Scientist: Which surface of the target, an HTH arsR-type domain-containing protein from Pseudomonadota, does the binder cover?

The target sequence is MESKNALSKLSALAQENRLAVFRLLVRAGHDGLPAGEIAAALDVPPNTLSAQLNILSNANLIEGKRQGRSIIYTANYDAISGLIVFLMEDCCQGREEVCSPVMAAAQSACC

The starting minibinder is SEEEKEEAKRYIKTLFMIAEDLKETGNRELARKLIAPLISLGKSVGMDDEFMKKARKLYAELNQ

Predicted starting complex, target first:
């Protein structure tokens, strides 16, 4: 995963409301949830949720699939895997504790 | 910079919460792989002792 794509995903996740949506979908597993159930679970207006779903989808963190009249959203586990590879690939390859180039300015004890 | 460190801390906290959810839903390998770099990065940016203890505990649980 390119560093630009990884940073985009981190930015999309580092907002309280979007994180809550993403975590709800991770907890729902591969079955996912329709937008109405997400809105009800988080007690947010549908218009607000739609904007959040669009941002997460554009970052490839979630996927929507049509089932009948509803779109069922799922968390994209490949996106999580890509973030892990990004975090580990650029620092201390093959070691358990890995630093990321994204964190390079704060890095001093990595590897 | 301090701004970069604070942003990094936000990302680390965000990813840690996702790792917790992955463990709770049975995605233990993915959770383990996510937590490992977070511990290293947390040390680099000076995450507080409470976070570091929680992260190391969760990592140890995932390696059992």
């Amino acid at each position: 995963m390119e560093s630009k794509n990884a940073l985009s995903k981190l930015s999309a996740l580092a907002q309280e409301n979007r994180l809550a949506v993403f975590r709800l979908l991770v907890r729902a597993g591969h079955d996912g949830l329709p937008a109405g159930e997400i809105a009800a679970a988080l007690d947010v207006p549908p218009n607000t949720l739609s904007a959040q779903l669009n941002i997460l989808s554009n970052a490839n963190l979630i996927e929507g699939k049509r089932q009948g009249r509803s779109i069922i959203y799922t968390a994209n586990y490949d996106a999580i895997s890509g973030l892990i590879v990004f975090l580990m690939e650029d620092c201390c390859q093959g070691r358990e504790e890995v630093c990321s180039p994204v964190m390079a300015a704060a890095q001093s004890a990595c590897c | 910079s301090e701004e970069e460190k604070e942003e990094a801390k936000r990302y680390i906290k965000t990813l840690f919460m996702i790792a917790e959810d992955l463990k709770e839903t049975g995605n233990r390998e993915l959770a383990r792989k996510l937590i490992a770099p977070l511990i290293s990065l947390g040390k680099s940016v000076g995450m507080d002792d409470e976070f570091m203890k929680k992260a190391r505990k969760l990592y140890a649980e995932l390696n059992q």

Colleague: A mostly hydrophobic, helical surface. Binder helix 1 lies over the target's L10, L13, L19 and F22 and reaches its R23 and R27, while helix 2 covers its Y77, I80, I84, L87 and M88. All structures and outcomes here come from computation, with nothing measured.

Scientist: Each trial modifies the incumbent, the best design so far. The first swaps I to K at position 18 and P to R at 37. Binder I18 rests on target L13, L19 and F22, and P37 on L87 and M88. What happens?

Colleague: The variant is predicted to bind much more weakly, with no reliable pose. Both swaps put charge against hydrophobic surface, a likely cause.

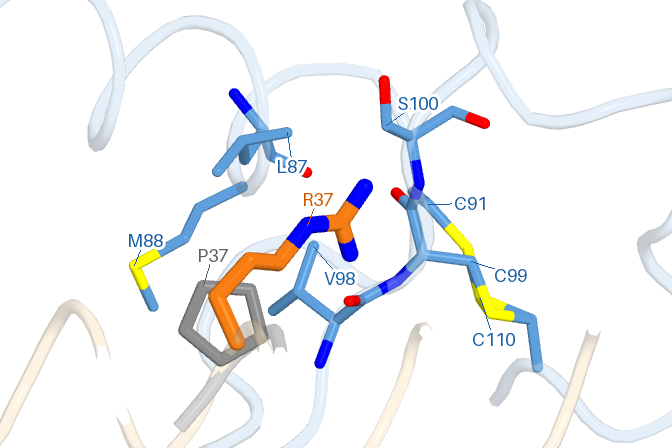
P to R at 37, overlaid on the earlier pose near target L87 and M88, with the old side chain gray, the new orange and target residues blue. Here and below, any dashes link polar atoms that lie close in one sampled model; only those that persist from model to model count as bonds in the text.

Scientist: What about M to W at 17 and L to A at 41? M17 touches target L19 and R23, while L41 grazes L87 and V98.

Colleague: That is predicted to weaken binding. W17 keeps the same partners, but the binder shifts and A41 only brushes the target around V102. Alanine may be too small there.

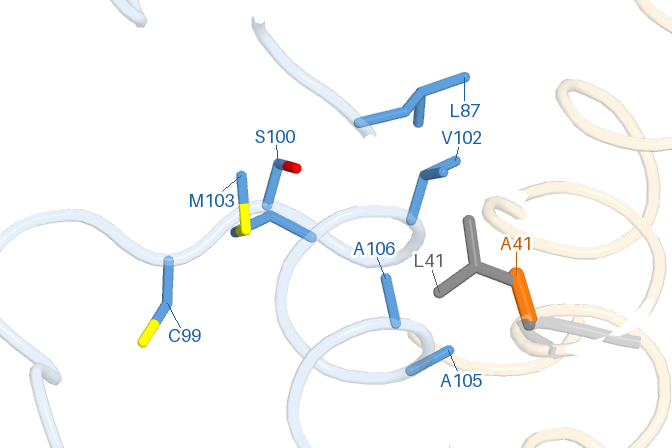
L to A at 41, near target L87 and V102.

Scientist: Take E to Q at 20, D to Q at 21, L to I at 22 and L to N at 34. E20 grazes target R23, D21 forms salt bridges with R23 and R27, L22 meets V26, Y77 and I80, and L34 meets I84.

Colleague: Predicted binding is far weaker, and no convincing pose emerges. Losing the charge at 21 and making 34 polar are both plausible causes.

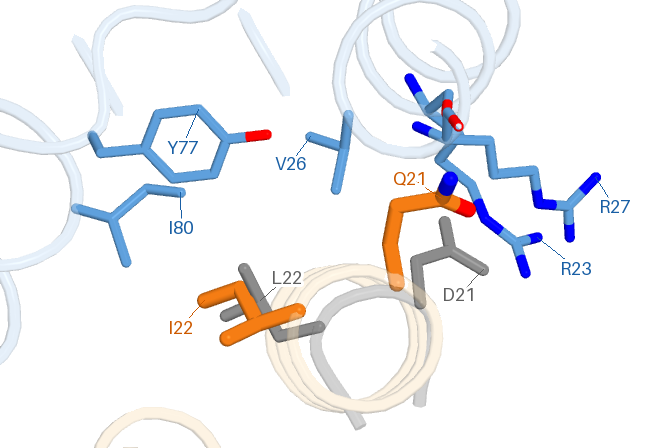
D to Q at 21 and L to I at 22, overlaid on the earlier pose near target R23, R27 and Y77.

Scientist: And M to L at 17 with S to A at 40? M17 lies against target L19 and R23, and S40 hydrogen-bonds to V98's backbone.

Colleague: This pair is predicted to bind more tightly and becomes the incumbent. L17 keeps only R23, and A40 skims C91 and C99. The contacts don't explain the gain, though both new residues favor helices.

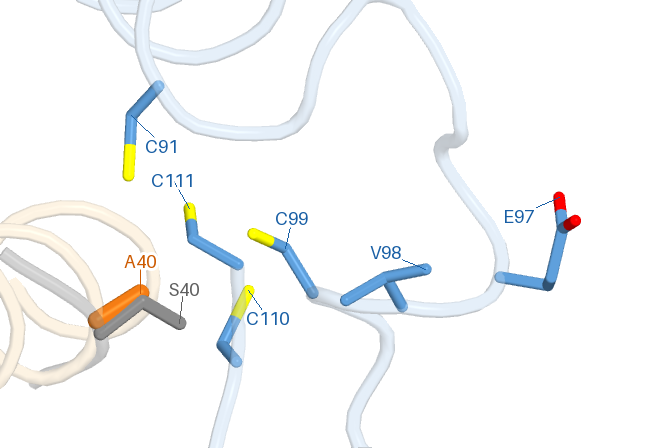
S to A at 40, near target C91, V98 and C99.

Scientist: Next come Y to E at 11, L to V at 15, I to F at 18 and L to V at 34. Y11 touches target L10 and A14, L15 touches L10, I18 touches L13, L19 and F22, and L34 touches I84.

Colleague: They are predicted to weaken binding greatly, leaving the pose uncertain. Added charge, shorter side chains and a bulky ring could each disrupt hydrophobic packing.

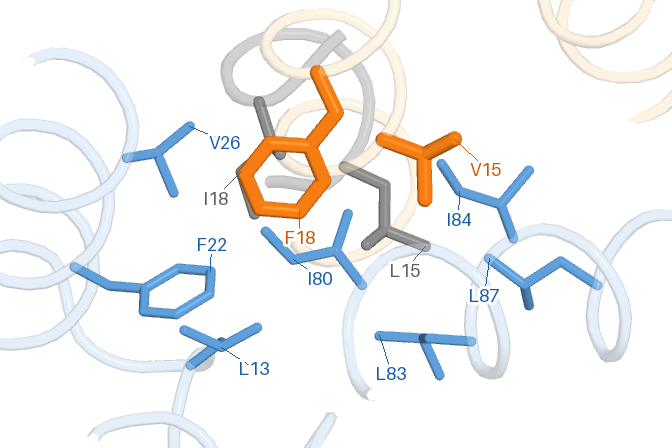
I to F at 18 and L to V at 15, near target L13 and F22.

Scientist: How about R to H at 10, Y to R at 11, T to V at 14 and D to E at 21? R10 hydrogen-bonds to target A14's backbone, Y11 covers L10 and A14, T14 meets L13 and L19, and D21 pairs with R23 and R27.

Colleague: The design is predicted to bind much more weakly. Most contacts survive, salt bridges included, but the pose moves and R11 loses A14. The cause is unclear.

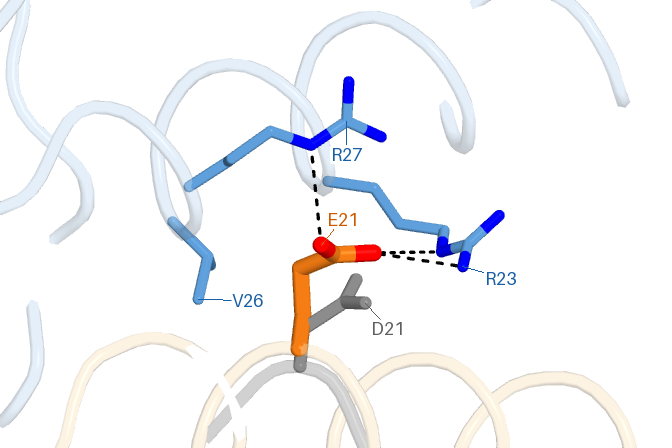
D to E at 21, near target R23, V26 and R27.

Scientist: Suppose we swap R to A at 10 and Y to W at 11, where both touch target A14 and Y11 also touches L10?

Colleague: Weaker binding is predicted. A10 has no lasting contact, W11 lies on L7 and L10, and binder T14 and I18 lose L13. The larger ring may displace helix 1.

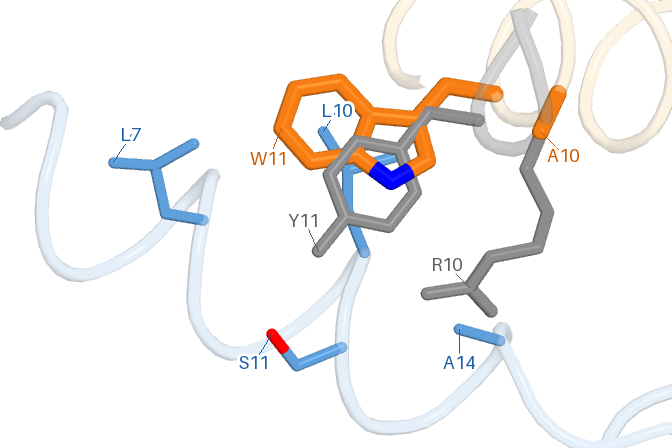
Y to W at 11 and R to A at 10, near target L7, L10 and A14.

Scientist: What of L to M at 30 and P to V at 37? L30 contacts target Y77, I80 and I84, and P37 contacts L87 and M88.

Colleague: Together they are predicted to strengthen binding, so both carry forward. The binder shifts, M30 keeps Y77 and I80, and V37 keeps both partners. Removing proline may steady helix 2.

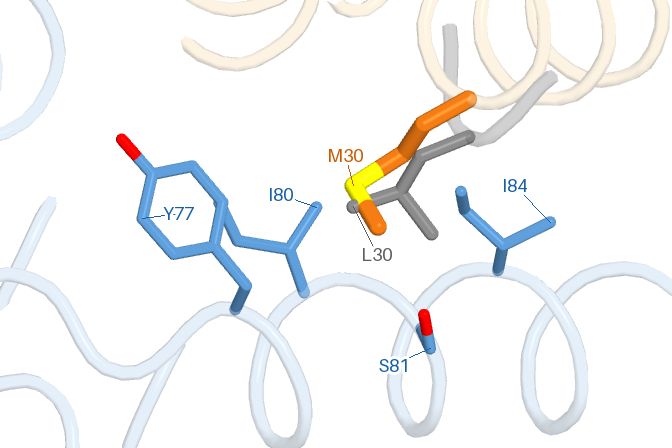
L to M at 30, near target Y77, I80 and I84.

Scientist: Now N to R at 27 and S to R at 44? N27, in the binder's loop, grazes target Y77, and S44 has no regular partner.

Colleague: Predicted binding is about the same, so the incumbent stays. In a shifted pose, binder R27 lies on Y77 and hydrogen-bonds to H30, and R44 bonds to D90's backbone. Such peripheral bonds may merely replace bonds to water.

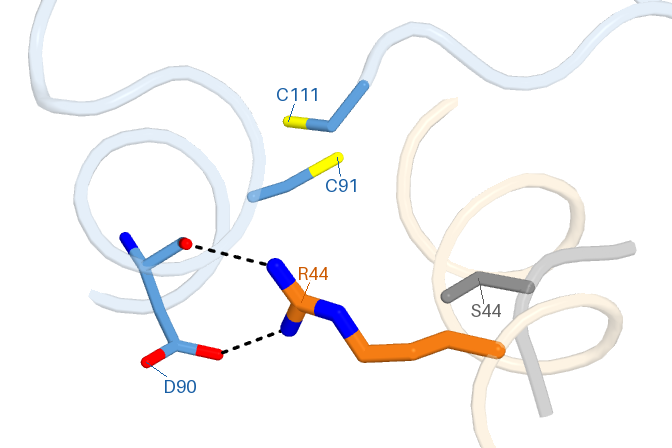
S to R at 44, near target D90.

Scientist: Consider R to L at 10, T to I at 14, L to M at 41 and K to E at 43. R10 bonds to target A14's backbone, T14 touches L13 and L19, L41 touches L87, and K43 has no stable contact.

Colleague: This is predicted to bind more tightly and takes over as incumbent. I14 spans L13, A14 and L19, M41 keeps L87, L10 of the binder grazes A14, and E43 stays free. Binder Y11 loses S11 and A14, and I18 loses L13. A more hydrophobic residue at 14 may compensate, though no swap is isolated.

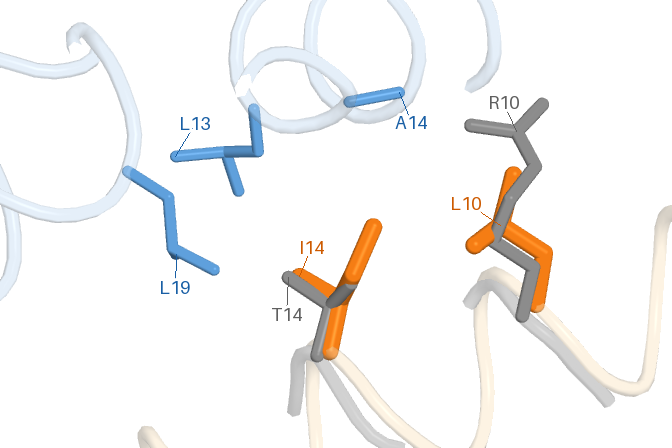
T to I at 14 and R to L at 10, near target L13, A14 and L19.

Scientist: On this incumbent, what do N to R at 27 and S to R at 44 do? N27 still skims target Y77, and S44 is free.

Colleague: They leave predicted binding essentially unchanged. The arginines reach H30, Y77 and C111, and the shifted binder gains a salt bridge from its R32 to target E96. Extra contacts at the rim seem to add little.

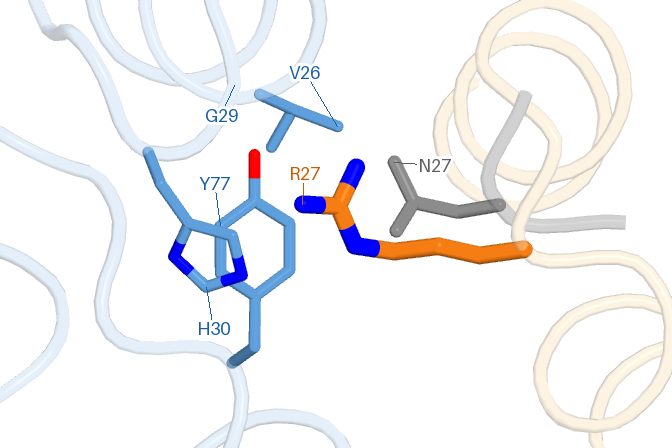
N to R at 27, near target H30 and Y77.

Scientist: Then M to Q at 30, K to D at 33, V to T at 37 and A to Q at 40? M30 meets target Y77 and I80, V37 meets L87 and M88, K33 brushes I84 and C110, and A40 brushes C91 and C99.

Colleague: Binding is predicted to weaken sharply. Q30 hydrogen-bonds to Y77's backbone and S81, and T37 keeps its partners, but the pose shifts and binder I18 loses L19. Polar groups probably suit this greasy patch poorly.

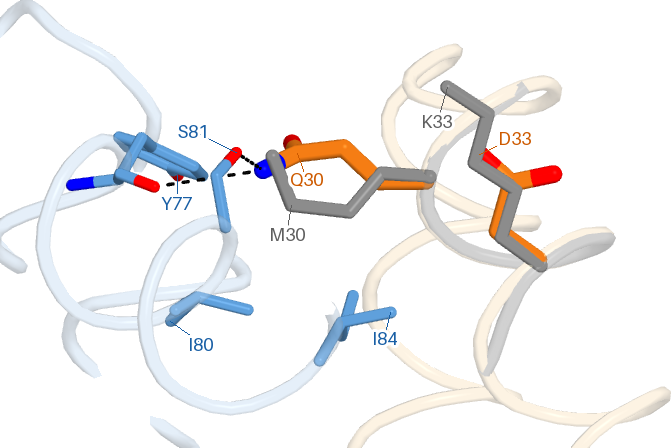
M to Q at 30 and K to D at 33 near target Y77, S81 and I84, with the old binder overlaid on the new pose.

Scientist: What about D to E at 21 and R to P at 32? D21 pairs with target R23 and R27, while R32 has no consistent partner.

Colleague: The pair is predicted to bind far more weakly. E21 retains both salt bridges, and P32 stays off the target. Proline may distort helix 2, but E21 appears in both this and an earlier weak variant, so it remains suspect.

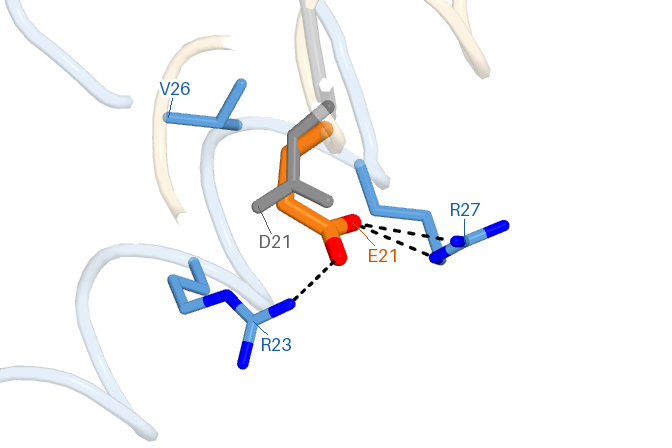
D to E at 21, beside target R23 and R27.

Scientist: Take I to F at 14, L to F at 17, L to F at 22 and M to Q at 30. I14 contacts target L13, A14 and L19, L17 contacts R23, and L22 and M30 share Y77 and I80.

Colleague: Much weaker binding is predicted, without a dependable pose. The rings may crowd the interface, and Q30 again replaces a hydrophobic residue.

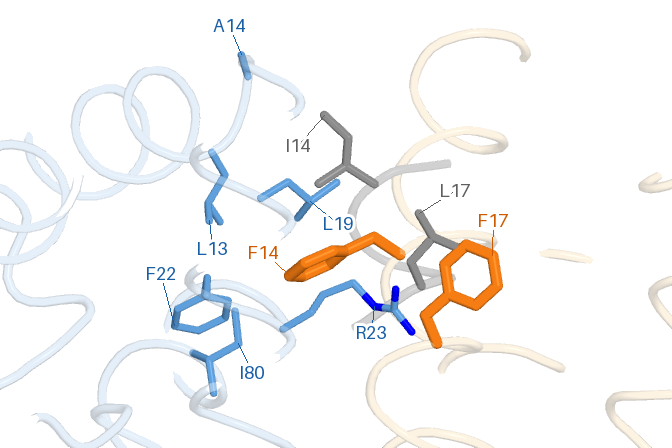
I to F at 14 and L to F at 17, near target L13, L19 and R23.

Scientist: And N to R at 27 with I to T at 35? N27 grazes target Y77, and I35 makes no lasting contact.

Colleague: Predicted binding holds about level, and the incumbent remains. Binder R27 again reaches H30 and Y77, T35 stays free, and binder I18 loses L19. Both positions seem tolerant.

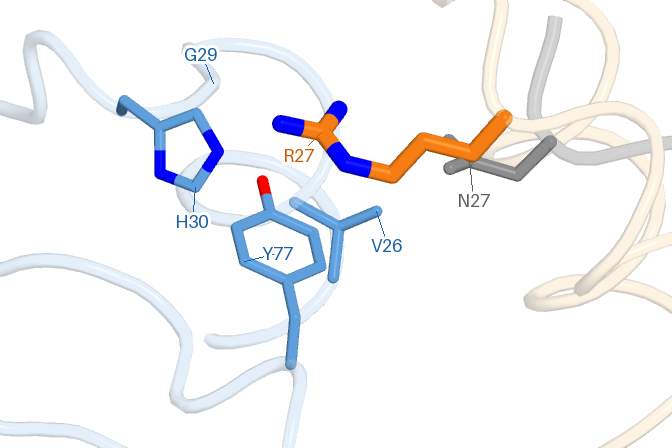
N to R at 27, beside target H30 and Y77.

Scientist: How about I to L at 14, N to V at 27, V to F at 37 and M to L at 41? I14 covers target L13, A14 and L19, N27 skims Y77, V37 meets L87 and M88, and M41 meets L87.

Colleague: These are predicted to weaken binding substantially. The pose moves, L14 loses A14 and L41 loses L87, while V27 meets Y77. F37 keeps its partners, but its bulk may push helix 2 away.

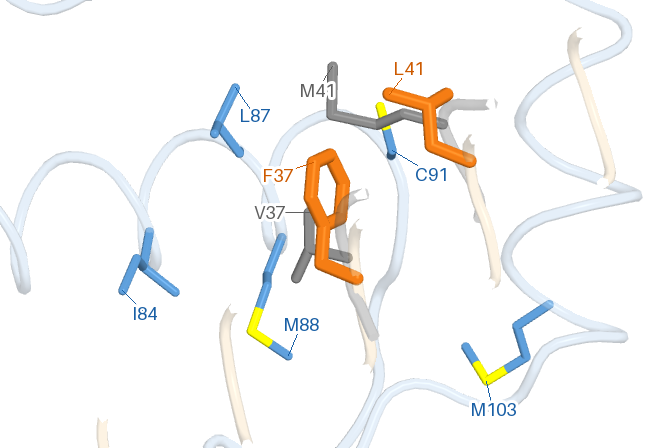
V to F at 37 and M to L at 41, near target L87 and M88.

Scientist: Which design is best overall?

Colleague: The incumbent, carrying L10, I14, L17, M30, V37, A40, M41 and E43. It has a confident modelled interface and is predicted to bind much more tightly than the start.

Its sequence is SEEEKEEAKLYIKILFLIAEDLKETGNREMARKLIAVLIAMGESVGMDDEFMKKARKLYAELNQ

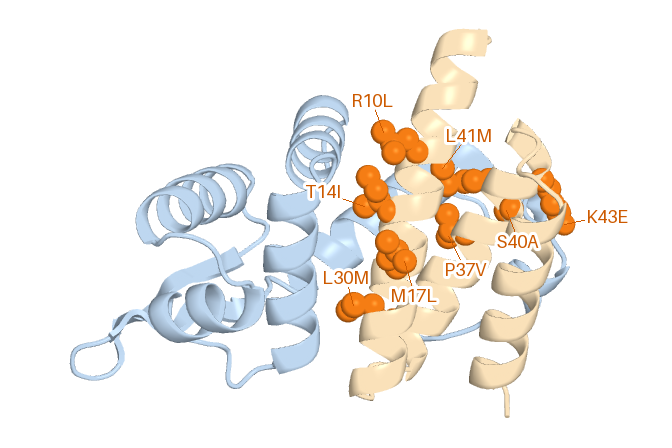
The final complex, with the target pale blue, the binder pale orange and side chains changed from the start as orange spheres.

Scientist: So what does this target want?

Colleague: The predictions favor medium-sized hydrophobic side chains, with the caveat that every swap comes in a group. On binder helix 1, I14 and I18 cover the target's patch around L19, L22 meets V26, Y77 and I80, and L15 joins aromatic Y11 on target L10. D21 supplies a short acid for target R23 and R27. On helix 2, M30, L34, V37 and M41 follow the target's strip from Y77 to M88.

The predictions disfavor polar or charged residues at those hydrophobic positions, large rings at 14, 17, 18, 22 or 37, and proline within helix 2. Extra hydrogen bonds at the rim bring no clear predicted gain.